User: How does this starting minibinder sit on its target, a bacterial 3-hydroxybutyryl-CoA dehydratase?

Target: MAPADALASNLANLSSKTGAEVHLSDWLTITQEMVDDFARATRDLQWIHVDAKRAAAESPYKGTIAHGYFTLSLYPYLRGLVDASKPLFPGVKNIINYGINKLRFPNAVPVGSRIRARCRLLAVAEVKNSIELTEEYTVEIDGQSRPACVAECVMRLYF

Starting binder: SYFDIDDLDLNNPADQGYFMHYMYMQGNTEGVKEFAKNIPELRGKSLREIMEYALRKIEEADAAEDAARRRRRR

The predicted pose of the binder on its target:
């Protein structure tokens, strides 16, 4: 398929899905090892994240919680952007994880919880021979009504 | 909305709960205890007791909203 045909086809298809859910990830269990690794890498070693003994005694969760930024950092994985074996857009050559317009962390993720990403398409535009997608990334927590993370994520698609 | 801190009414127990929970999630446990001094039910309570109150008020508000939403959809 010629690059211009791929762009036009994807633009039409994605525009028709504006406002709709376009992705739902599998569940991912959040482990203390994951949180400890993130804490060490980011140097946010506050007791609420890494001190299981103190959290068992002093936390309302009776255990540790993940960092809010950890739930954001999972976006490329949960959205499928890092799996070359499963193409997301026919004929796309490059997907740029371009930025975030806004971000909130409404709820904590207790270690041991399952989370998943639900993505809703907010906007689609052609910009300088690319497609710009804006989608709402919502991290759901199994058994909870309030999400762990809500973000407006921006991608650029080049054909 | 729980997504906009400026929309919180800090005289409302659920919104007090949301505010304290935001502070807790940032590790600001001293801020939680300082804020709780303004809530009579929480005088003399531990951090854990304060945060259990906060989570309970949030949960109660969520349940009431879910019940109201279900009635509107009939």
């Amino acid at each position: 398929m010629a690059p211009a045909d791929a762009l036009a086809s994807n633009l039409a298809n994605l525009s028709s899905k504006t406002g709709a859910e376009v992705h739902l990830s599998d569940w991912l269990t959040i482990t203390q090892e994951m949180v400890d690794d993130f804490a060490r890498a980011t140097r946010d070693l506050q007791w609420i994240h890494v001190d299981a003994k103190r959290a068992a005694a002093e936390s309302p969760y009776k255990g540790t919680i993940a960092h809010g930024y950890f739930t954001l950092s999972l976006y490329p994985y949960l959205r499928g952007l890092v799996d070359a074996s499963k193409p997301l857009f026919p004929g796309v050559k490059n997907i740029i994880n371009y930025g975030i317009n806004k971000l909130r962390f409404p709820n904590a993720v207790p270690v041991g919880s399952r989370i998943r990403a639900r993505c809703r398409l907010l906007a689609v535009a052609e910009v300088k021979n690319s497609i710009e997608l804006t989608e709402e990334y919502t991290v759901e927590i199994d058994g909870q009504s309030r999400p762990a993370c809500v973000a407006e994520c921006v991608m650029r698609l080049y054909f | 909305s729980y997504f906009d801190i400026d929309d919180l009414d800090l005289n409302n127990p659920a919104d007090q709960g949301y505010f304290m929970h935001y502070m807790y999630m940032q590790g600001n446990t001293e801020g939680v205890k300082e804020f709780a001094k303004n809530i009579p039910e929480l005088r003399g309570k531990s951090l854990r007791e304060i945060m259990e109150y906060a989570l309970r008020k949030i949960e109660e508000a969520d349940a009431a909203e879910d019940a109201a939403r279900r009635r509107r959809r009939r």

Expert: All structures and outcomes here are computed predictions, not experimental measurements. Binder helices 1 and 3 meet the target's Pro60 loop through Tyr24, Arg48, Met51, Glu52 and Leu55. Binder Met25 lies against a second target loop, Pro106 to Ala108. The backbone of binder Phe3 hydrogen-bonds to target Arg104, and binder Asp62 forms a salt bridge with target Arg146. Each trial mutates the incumbent, the best binder so far, and is judged against it.

User: What does p.Tyr18Arg + p.Met25Lys + p.Leu55Asn do?

Expert: Tyr18 touches target Arg146, Met25 the target's Pro106 loop, and Leu55 target Pro60 and Tyr61. The trial is predicted to be strongly deleterious. No reliable pose emerges, perhaps because charged or polar groups replace three packing side chains.

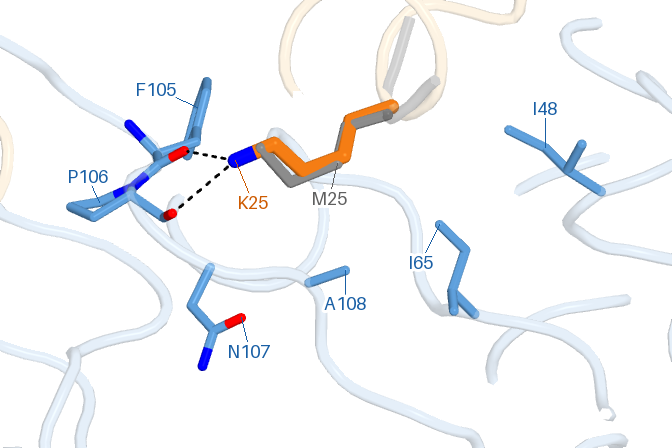
Binder p.Met25Lys is shown by target Pro106 to Ala108, with the old side chain gray, the new one orange and target residues blue. These views use one predicted model apiece and draw its polar contacts as dashes; some don't hold up in repeat predictions, and the text doesn't count them.

User: And p.Tyr2Arg + p.Tyr24Phe + p.Arg48Ile?

Expert: Tyr2 has no stable partner, Tyr24 hydrogen-bonds to target Ser59, and Arg48 to the target backbone at Ala56 and Ala57. This set is predicted to be deleterious. Phe24 and Ile48 still rest on the target loop, but their side chains cannot make those bonds, a likely cost.

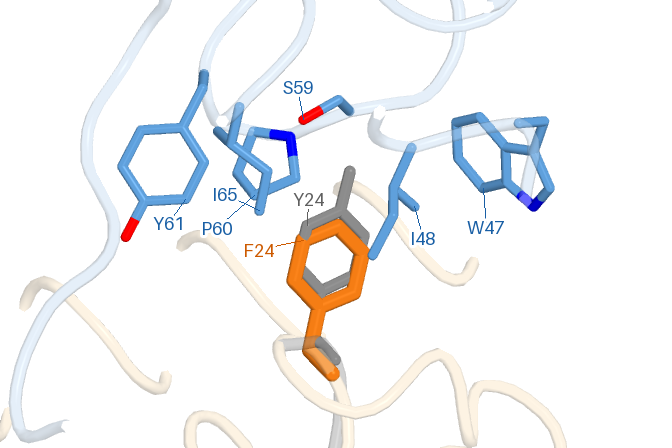
Binder p.Tyr24Phe appears with target Ile48 and Ser59 to Tyr61.

User: What about p.Tyr24Ile + p.Gln26Leu + p.Leu47His?

Expert: Tyr24 nestles among target Ile48, Pro60, Tyr61 and Ile65, Gln26 grazes target Gln46, and Leu47 meets target Trp47. The combination is predicted to be strongly deleterious. Its placement is uncertain, but isoleucine may fill the tyrosine's space poorly.

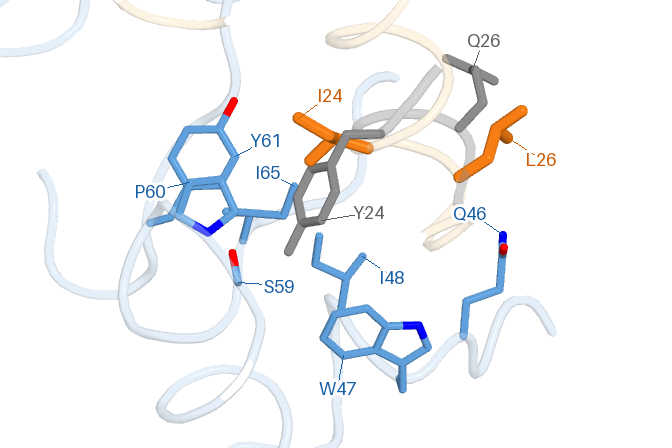
Binder p.Tyr24Ile + p.Gln26Leu is drawn with target Gln46, Ile48 and Tyr61.

User: How does p.Gln26Val + p.Arg48Val + p.Leu55Gln fare?

Expert: Gln26 skims target Gln46, while Arg48 and Leu55 hold the target's Pro60 loop. The result is predicted to be deleterious. Val26 gains a backbone hydrogen bond to target Gln46, but Val48 touches only target Pro60 and Gln55 leaves that loop, which probably outweighs the gain.

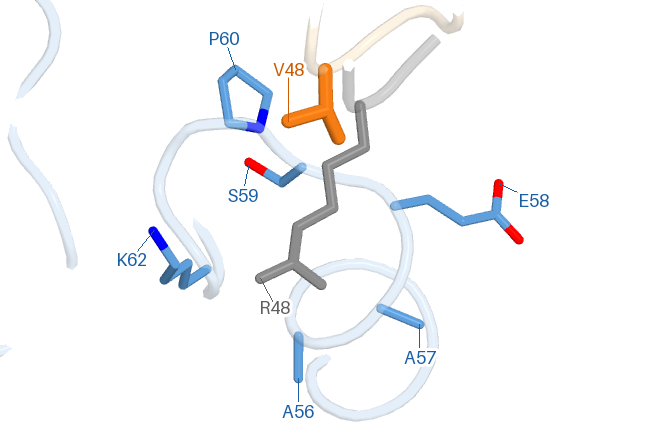
Binder p.Arg48Val is shown beside target Ala56 to Pro60.

User: And p.Tyr18Val + p.Glu52Phe + p.Ile58Val?

Expert: Tyr18 and, faintly, Ile58 contact target Arg146; Glu52 lies on target Pro60. This trial is predicted to be strongly deleterious. Without a dependable pose, contacts cannot explain why.

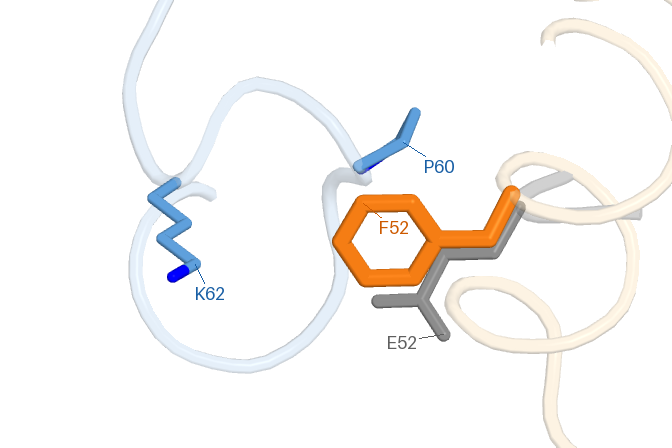
Binder p.Glu52Phe appears with target Pro60 and Lys62.

User: What happens with p.Phe3Tyr + p.His21Leu + p.Met25Gln?

Expert: The Phe3 backbone hydrogen-bonds to target Arg104 and His21 to target Tyr61, while Met25 covers the target's Pro106 loop. The net effect is predicted to be neutral, so the incumbent stays. Leu21 loses the histidine's bond, but Gln25 bonds to the target backbone at Phe105 and Ala108, possibly compensating.

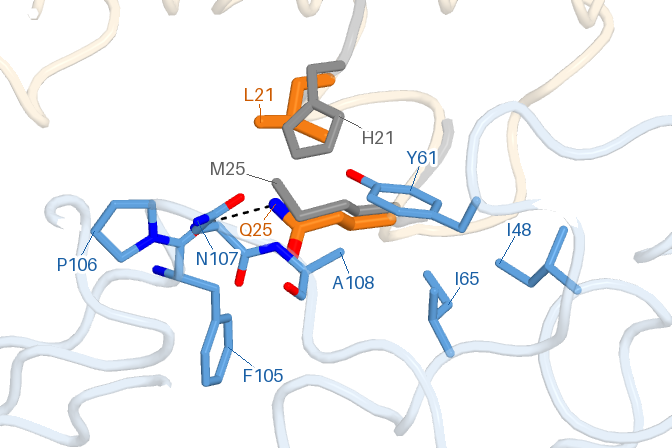
Binder p.His21Leu + p.Met25Gln is drawn with target Tyr61 and Phe105 to Ala108.

User: What about p.Tyr2Leu + p.Gln26Ala + p.Gly27Lys?

Expert: Tyr2 lacks a lasting contact, and Gln26 and Gly27 only brush target Gln46, with Gly27 also near target Ile48. The set is predicted to be strongly deleterious. No trustworthy pose results; the binder's turn after helix 1 may need glycine's flexibility.

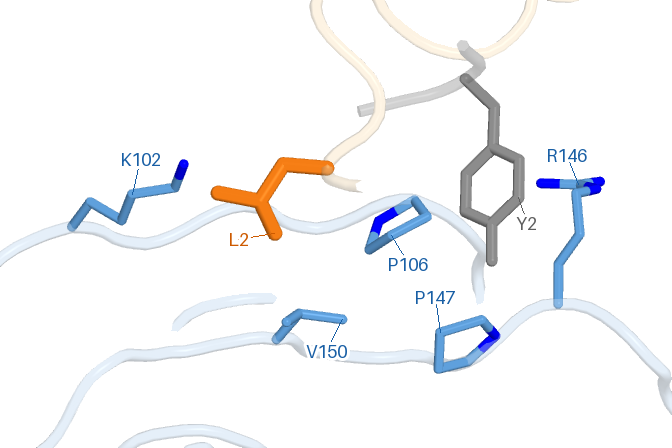
Binder p.Tyr2Leu is overlaid on the earlier design's pose near target Pro106, Pro147 and Val150.

User: And p.His21Leu + p.Tyr22Gln + p.Gln26Ser?

Expert: His21 contacts target Tyr61 and Asn107, Tyr22 grazes target Phe105, and Gln26 skims target Gln46. This trial is predicted to be beneficial and becomes the incumbent. Gln22 hydrogen-bonds to the backbone of target Phe105, a residue that binder Met25 now also touches. Leu21 and Ser26 make little contact, so the new bond is a plausible cause, though it is not isolated.

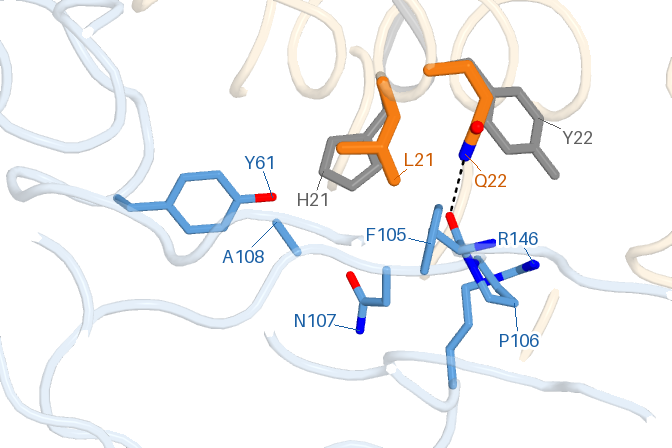
Binder p.His21Leu + p.Tyr22Gln is shown with target Tyr61 and Phe105 to Asn107.

User: What does p.Tyr2Lys + p.Leu47His + p.Leu55Tyr do?

Expert: Tyr2 now lies on target Arg104, Pro106, Pro147 and Val150; the leucines meet target Trp47, Pro60 and Tyr61. The change is predicted to be strongly deleterious. Lys2 approaches target Arg146, and His47 makes only slight contact. Charge repulsion and lost packing probably outweigh Tyr55's hydrogen bond to target Gln144.

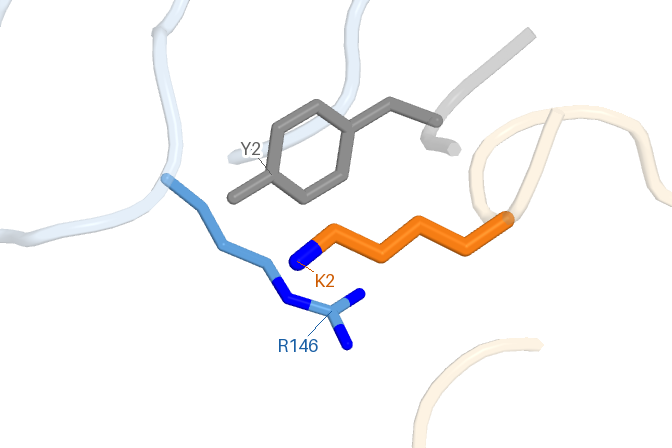
Binder p.Tyr2Lys appears near target Arg146, with the old binder overlaid on the new pose.

User: And p.Met25Phe + p.Arg48Met + p.Leu55Glu?

Expert: Met25 touches target Phe105, Asn107 and Ala108, while Arg48 and Leu55 grip the target's Pro60 loop. Together these are predicted to be strongly deleterious. The pose is unresolved; losing arginine's hydrogen bonds and charging a nonpolar contact could both contribute.

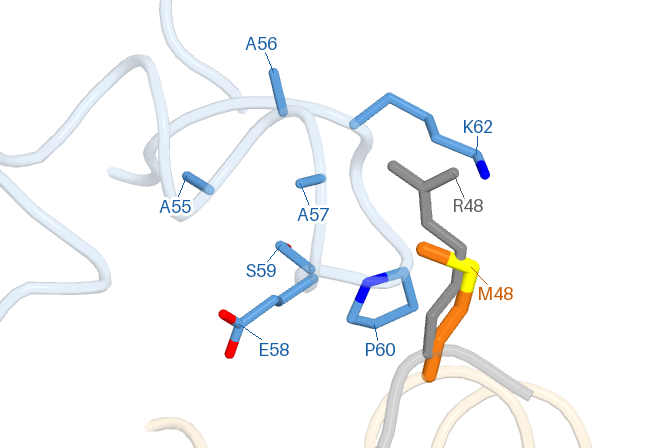
Binder p.Arg48Met is drawn beside target Ala55 to Pro60.

User: How does p.Tyr18Phe + p.Met51Asn + p.Ile58Val fare?

Expert: The old residues rest on target Pro106, Pro60 and Arg146, respectively. The trial is predicted to be deleterious. Asn51 still meets the target proline, but Phe18 and Val58 only graze the surface, and binder Leu47 loses target Trp47. Smaller side chains may seat helix 3 less well.

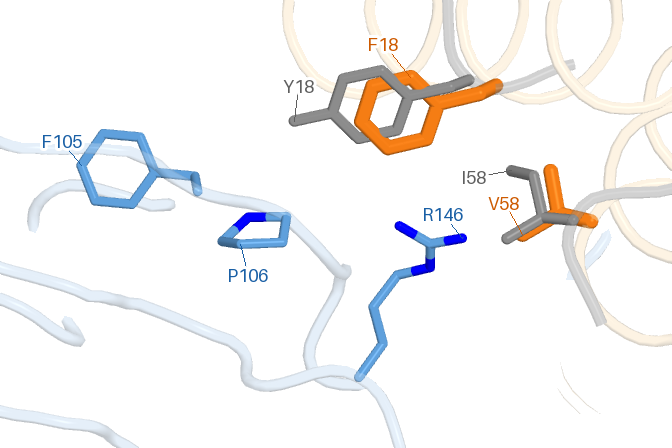
Binder p.Tyr18Phe + p.Ile58Val is shown with target Pro106 and Arg146.

User: What about p.Met25Tyr + p.Leu47Lys + p.Met51Leu?

Expert: Met25 sits by target Phe105, Leu47 on target Trp47, and Met51 on target Pro60. This combination is predicted to be strongly deleterious. No credible pose emerges. A rigid ring may crowd the Met25 site, and lysine may cover the tryptophan poorly.

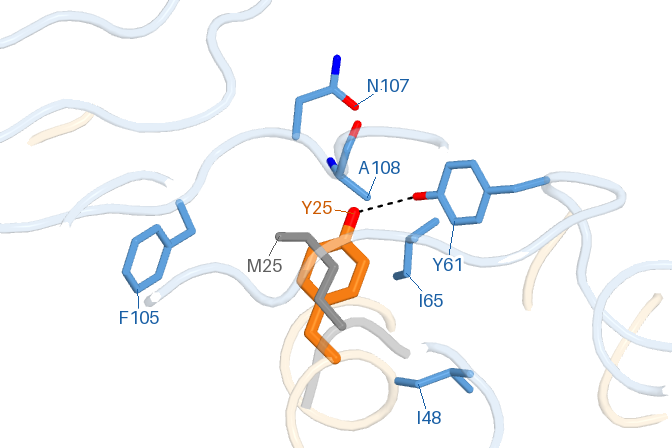
Binder p.Met25Tyr appears among target Phe105, Asn107 and Ala108.

User: And p.Met25Glu + p.Gly27Phe + p.Glu52Phe?

Expert: Met25 adjoins target Phe105, Gly27 brushes target Gln46 and Ile48, and Glu52 touches target Pro60. The mutations are predicted to be strongly deleterious. The binder cannot be placed reliably; a buried charge or a strained turn might be responsible.

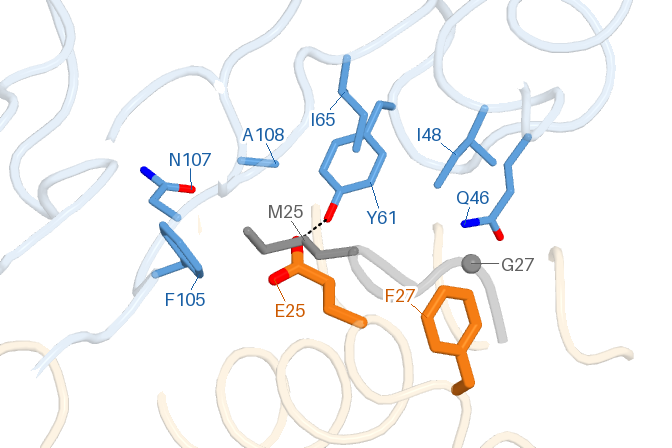
Binder p.Met25Glu + p.Gly27Phe is drawn with target Gln46, Ile48 and Phe105.

User: What happens with p.Met25Gly + p.Thr29Glu + p.Glu52Met?

Expert: Met25 meets target Phe105, Asn107 and Ala108, Thr29 target Trp47, and Glu52 target Pro60. The outcome is predicted to be strongly deleterious. Glu29 gains a hydrogen bond to target Trp47 and a salt bridge to target Arg54, and Met52 keeps the proline contact. Glycine gives up the methionine's packing, the likeliest cost.

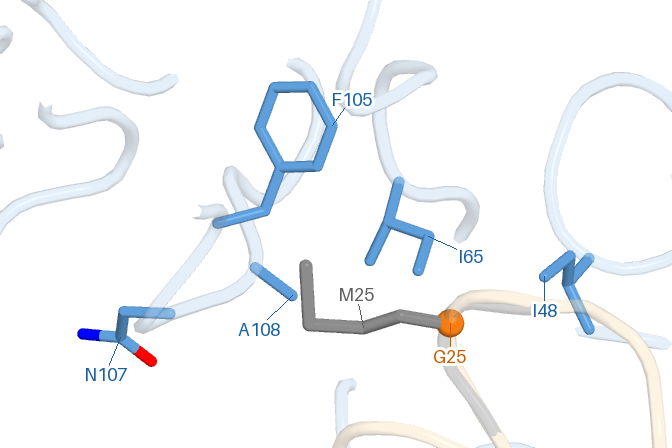
Binder p.Met25Gly is shown with target Ile48, Ile65 and Phe105.

User: And p.Tyr18Phe + p.Glu59Asp + p.Arg70Ala?

Expert: Tyr18 rests on target Pro106; Glu59 and Arg70 have no persistent target partner. The set is predicted to be beneficial and is carried forward as the incumbent. Phe18 spans target Pro106 and Arg146, and binder Phe3 also reaches that proline. Better ring packing may help, but Phe18 also appears in a deleterious trial, so the other two mutations may matter.

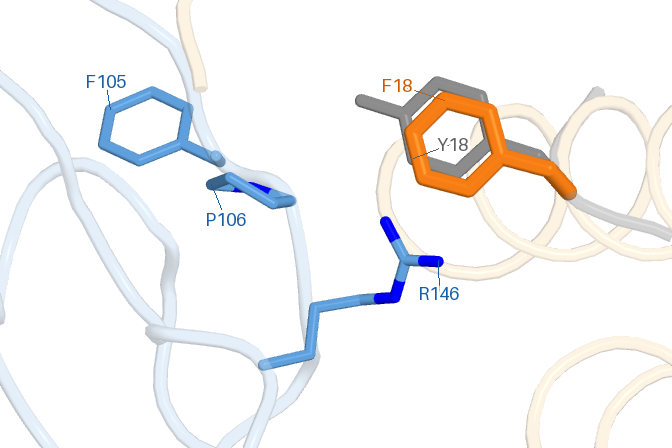
Binder p.Tyr18Phe appears beside target Phe105, Pro106 and Arg146.

User: What does p.Gln22Tyr + p.Ala67Asp + p.Ala68Asp do?

Expert: Gln22 bonds to the backbone of target Phe105, while neither alanine has a regular contact. This trial is predicted to be deleterious. Tyr22 lacks the bond, and binder Phe3 and Phe18 lose target Pro106. That supports a role for glutamine, although the aspartates could also destabilize helix 3.

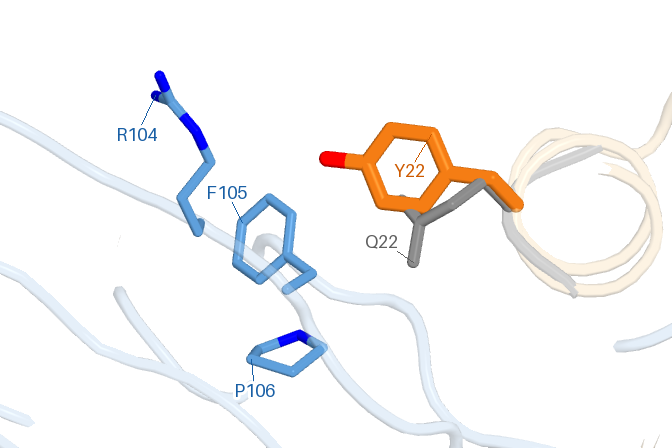
Binder p.Gln22Tyr is drawn with target Arg104 to Pro106.

User: What about p.Tyr2Phe + p.Ser26Gln + p.Leu55Ile?

Expert: Tyr2 now lies across the target's strands and hydrogen-bonds to the backbone of target Glu152. Ser26 grazes target Gln46, and Leu55 covers target Pro60 and Tyr61. The change is predicted to be deleterious. Ile55 keeps those partners and Gln26 gains a backbone bond, but Phe2 shifts toward target Pro147 and binder Phe18 loses target Arg146. The missing hydroxyl may be responsible.

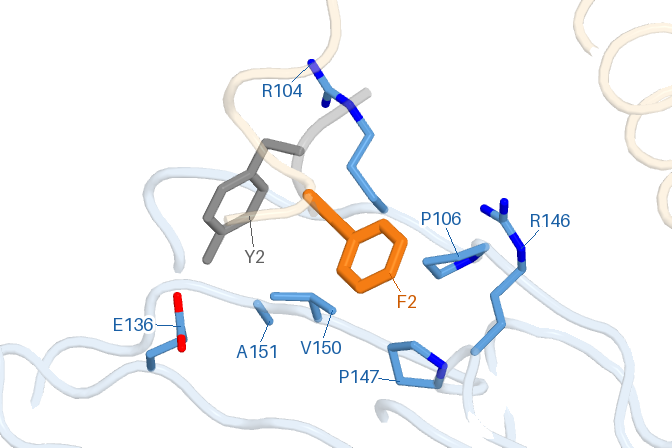
Binder p.Tyr2Phe is shown with target Arg104, Pro147 and Val150.

User: And p.Tyr2Phe + p.Arg48Phe + p.Glu52Asp?

Expert: Tyr2 bonds to the target backbone at Glu152, as Arg48 does at Ala56, Ala57 and Ser59; Glu52 touches target Pro60. These mutations are predicted to be deleterious. Both new rings pack against the target without those bonds, and Asp52 hardly reaches the proline. Packing alone seems a poor substitute.

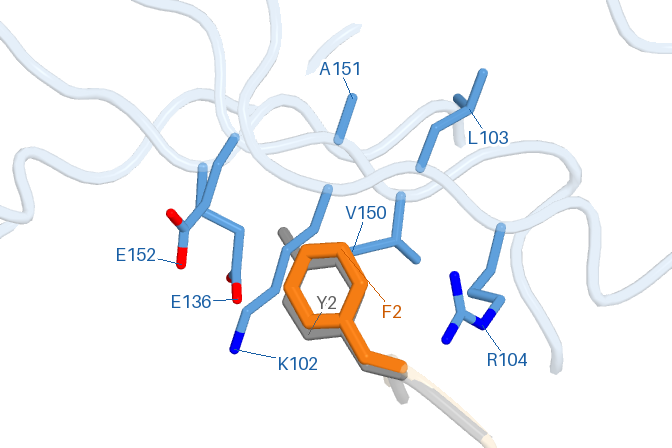
Binder p.Tyr2Phe appears with target Lys102 to Arg104 and Val150 to Glu152.

User: How does p.Ser1Tyr + p.Phe18Thr + p.Thr29Asp fare?

Expert: Ser1 skims target Arg104, Pro106 and Val150, Phe18 spans target Pro106 and Arg146, and Thr29 meets target Trp47. The trial is predicted to be deleterious. Tyr1 gains packing and Asp29 a salt bridge to target Arg54, but Thr18 has no stable contact and binder Phe3 loses target Pro106. Removing the ring probably outweighs the gains.

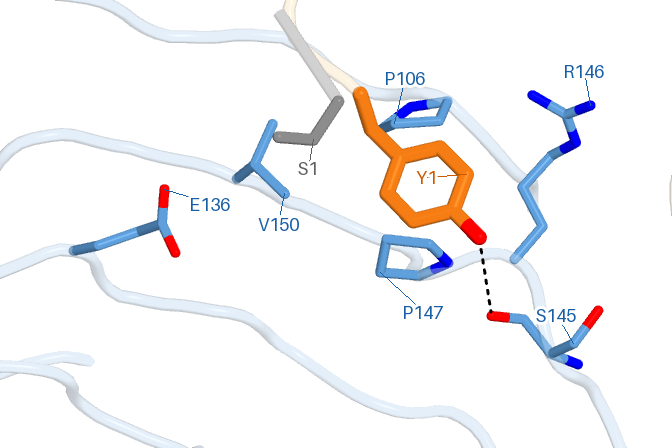
Binder p.Ser1Tyr is drawn with target Pro106, Arg146, Pro147 and Val150.

User: Which design is best overall?

Expert: It is this incumbent: SYFDIDDLDLNNPADQGFFMLQMYMSGNTEGVKEFAKNIPELRGKSLREIMEYALRKIDEADAAEDAARARRRR

It carries p.His21Leu + p.Tyr22Gln + p.Gln26Ser and p.Tyr18Phe + p.Glu59Asp + p.Arg70Ala. Relative to the start, they are together predicted to be strongly beneficial, and the interface is modelled with confidence.

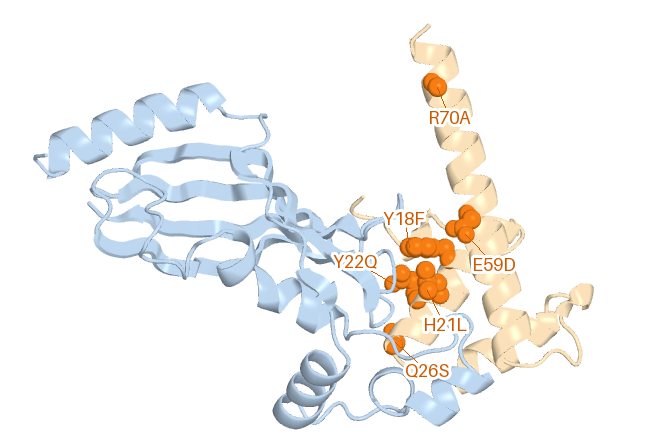
The final complex shows the target in pale blue and the binder in pale orange, with side chains that differ from the start as orange spheres.

User: What does this target want from a binder?

Expert: The predictions favor hydrogen bonds to the target's backbone, surrounded by snug packing, though grouped mutations make each preference an inference. On the binder, that means Arg48 reaching the target's Ala56 to Ser59 stretch, Gln22 reaching target Phe105, and Tyr2 reaching target Glu152.

Around target Pro60, they favor binder Tyr24, with its hydroxyl, and nonpolar Met51 and Leu55. Binder Leu47 suits target Trp47, and a ring at binder position 18 suits target Pro106 and Arg146, with binder Ile58 and Asp62 also meeting that arginine. Binder position 25 appears to want a flexible, uncharged side chain: methionine, or possibly glutamine.

The predictions disfavor charges, rings or glycine at binder position 25, positive charge at position 2, large residues replacing Gly27, and nonpolar replacements for Arg48. New salt bridges do not appear to repay the loss of central packing.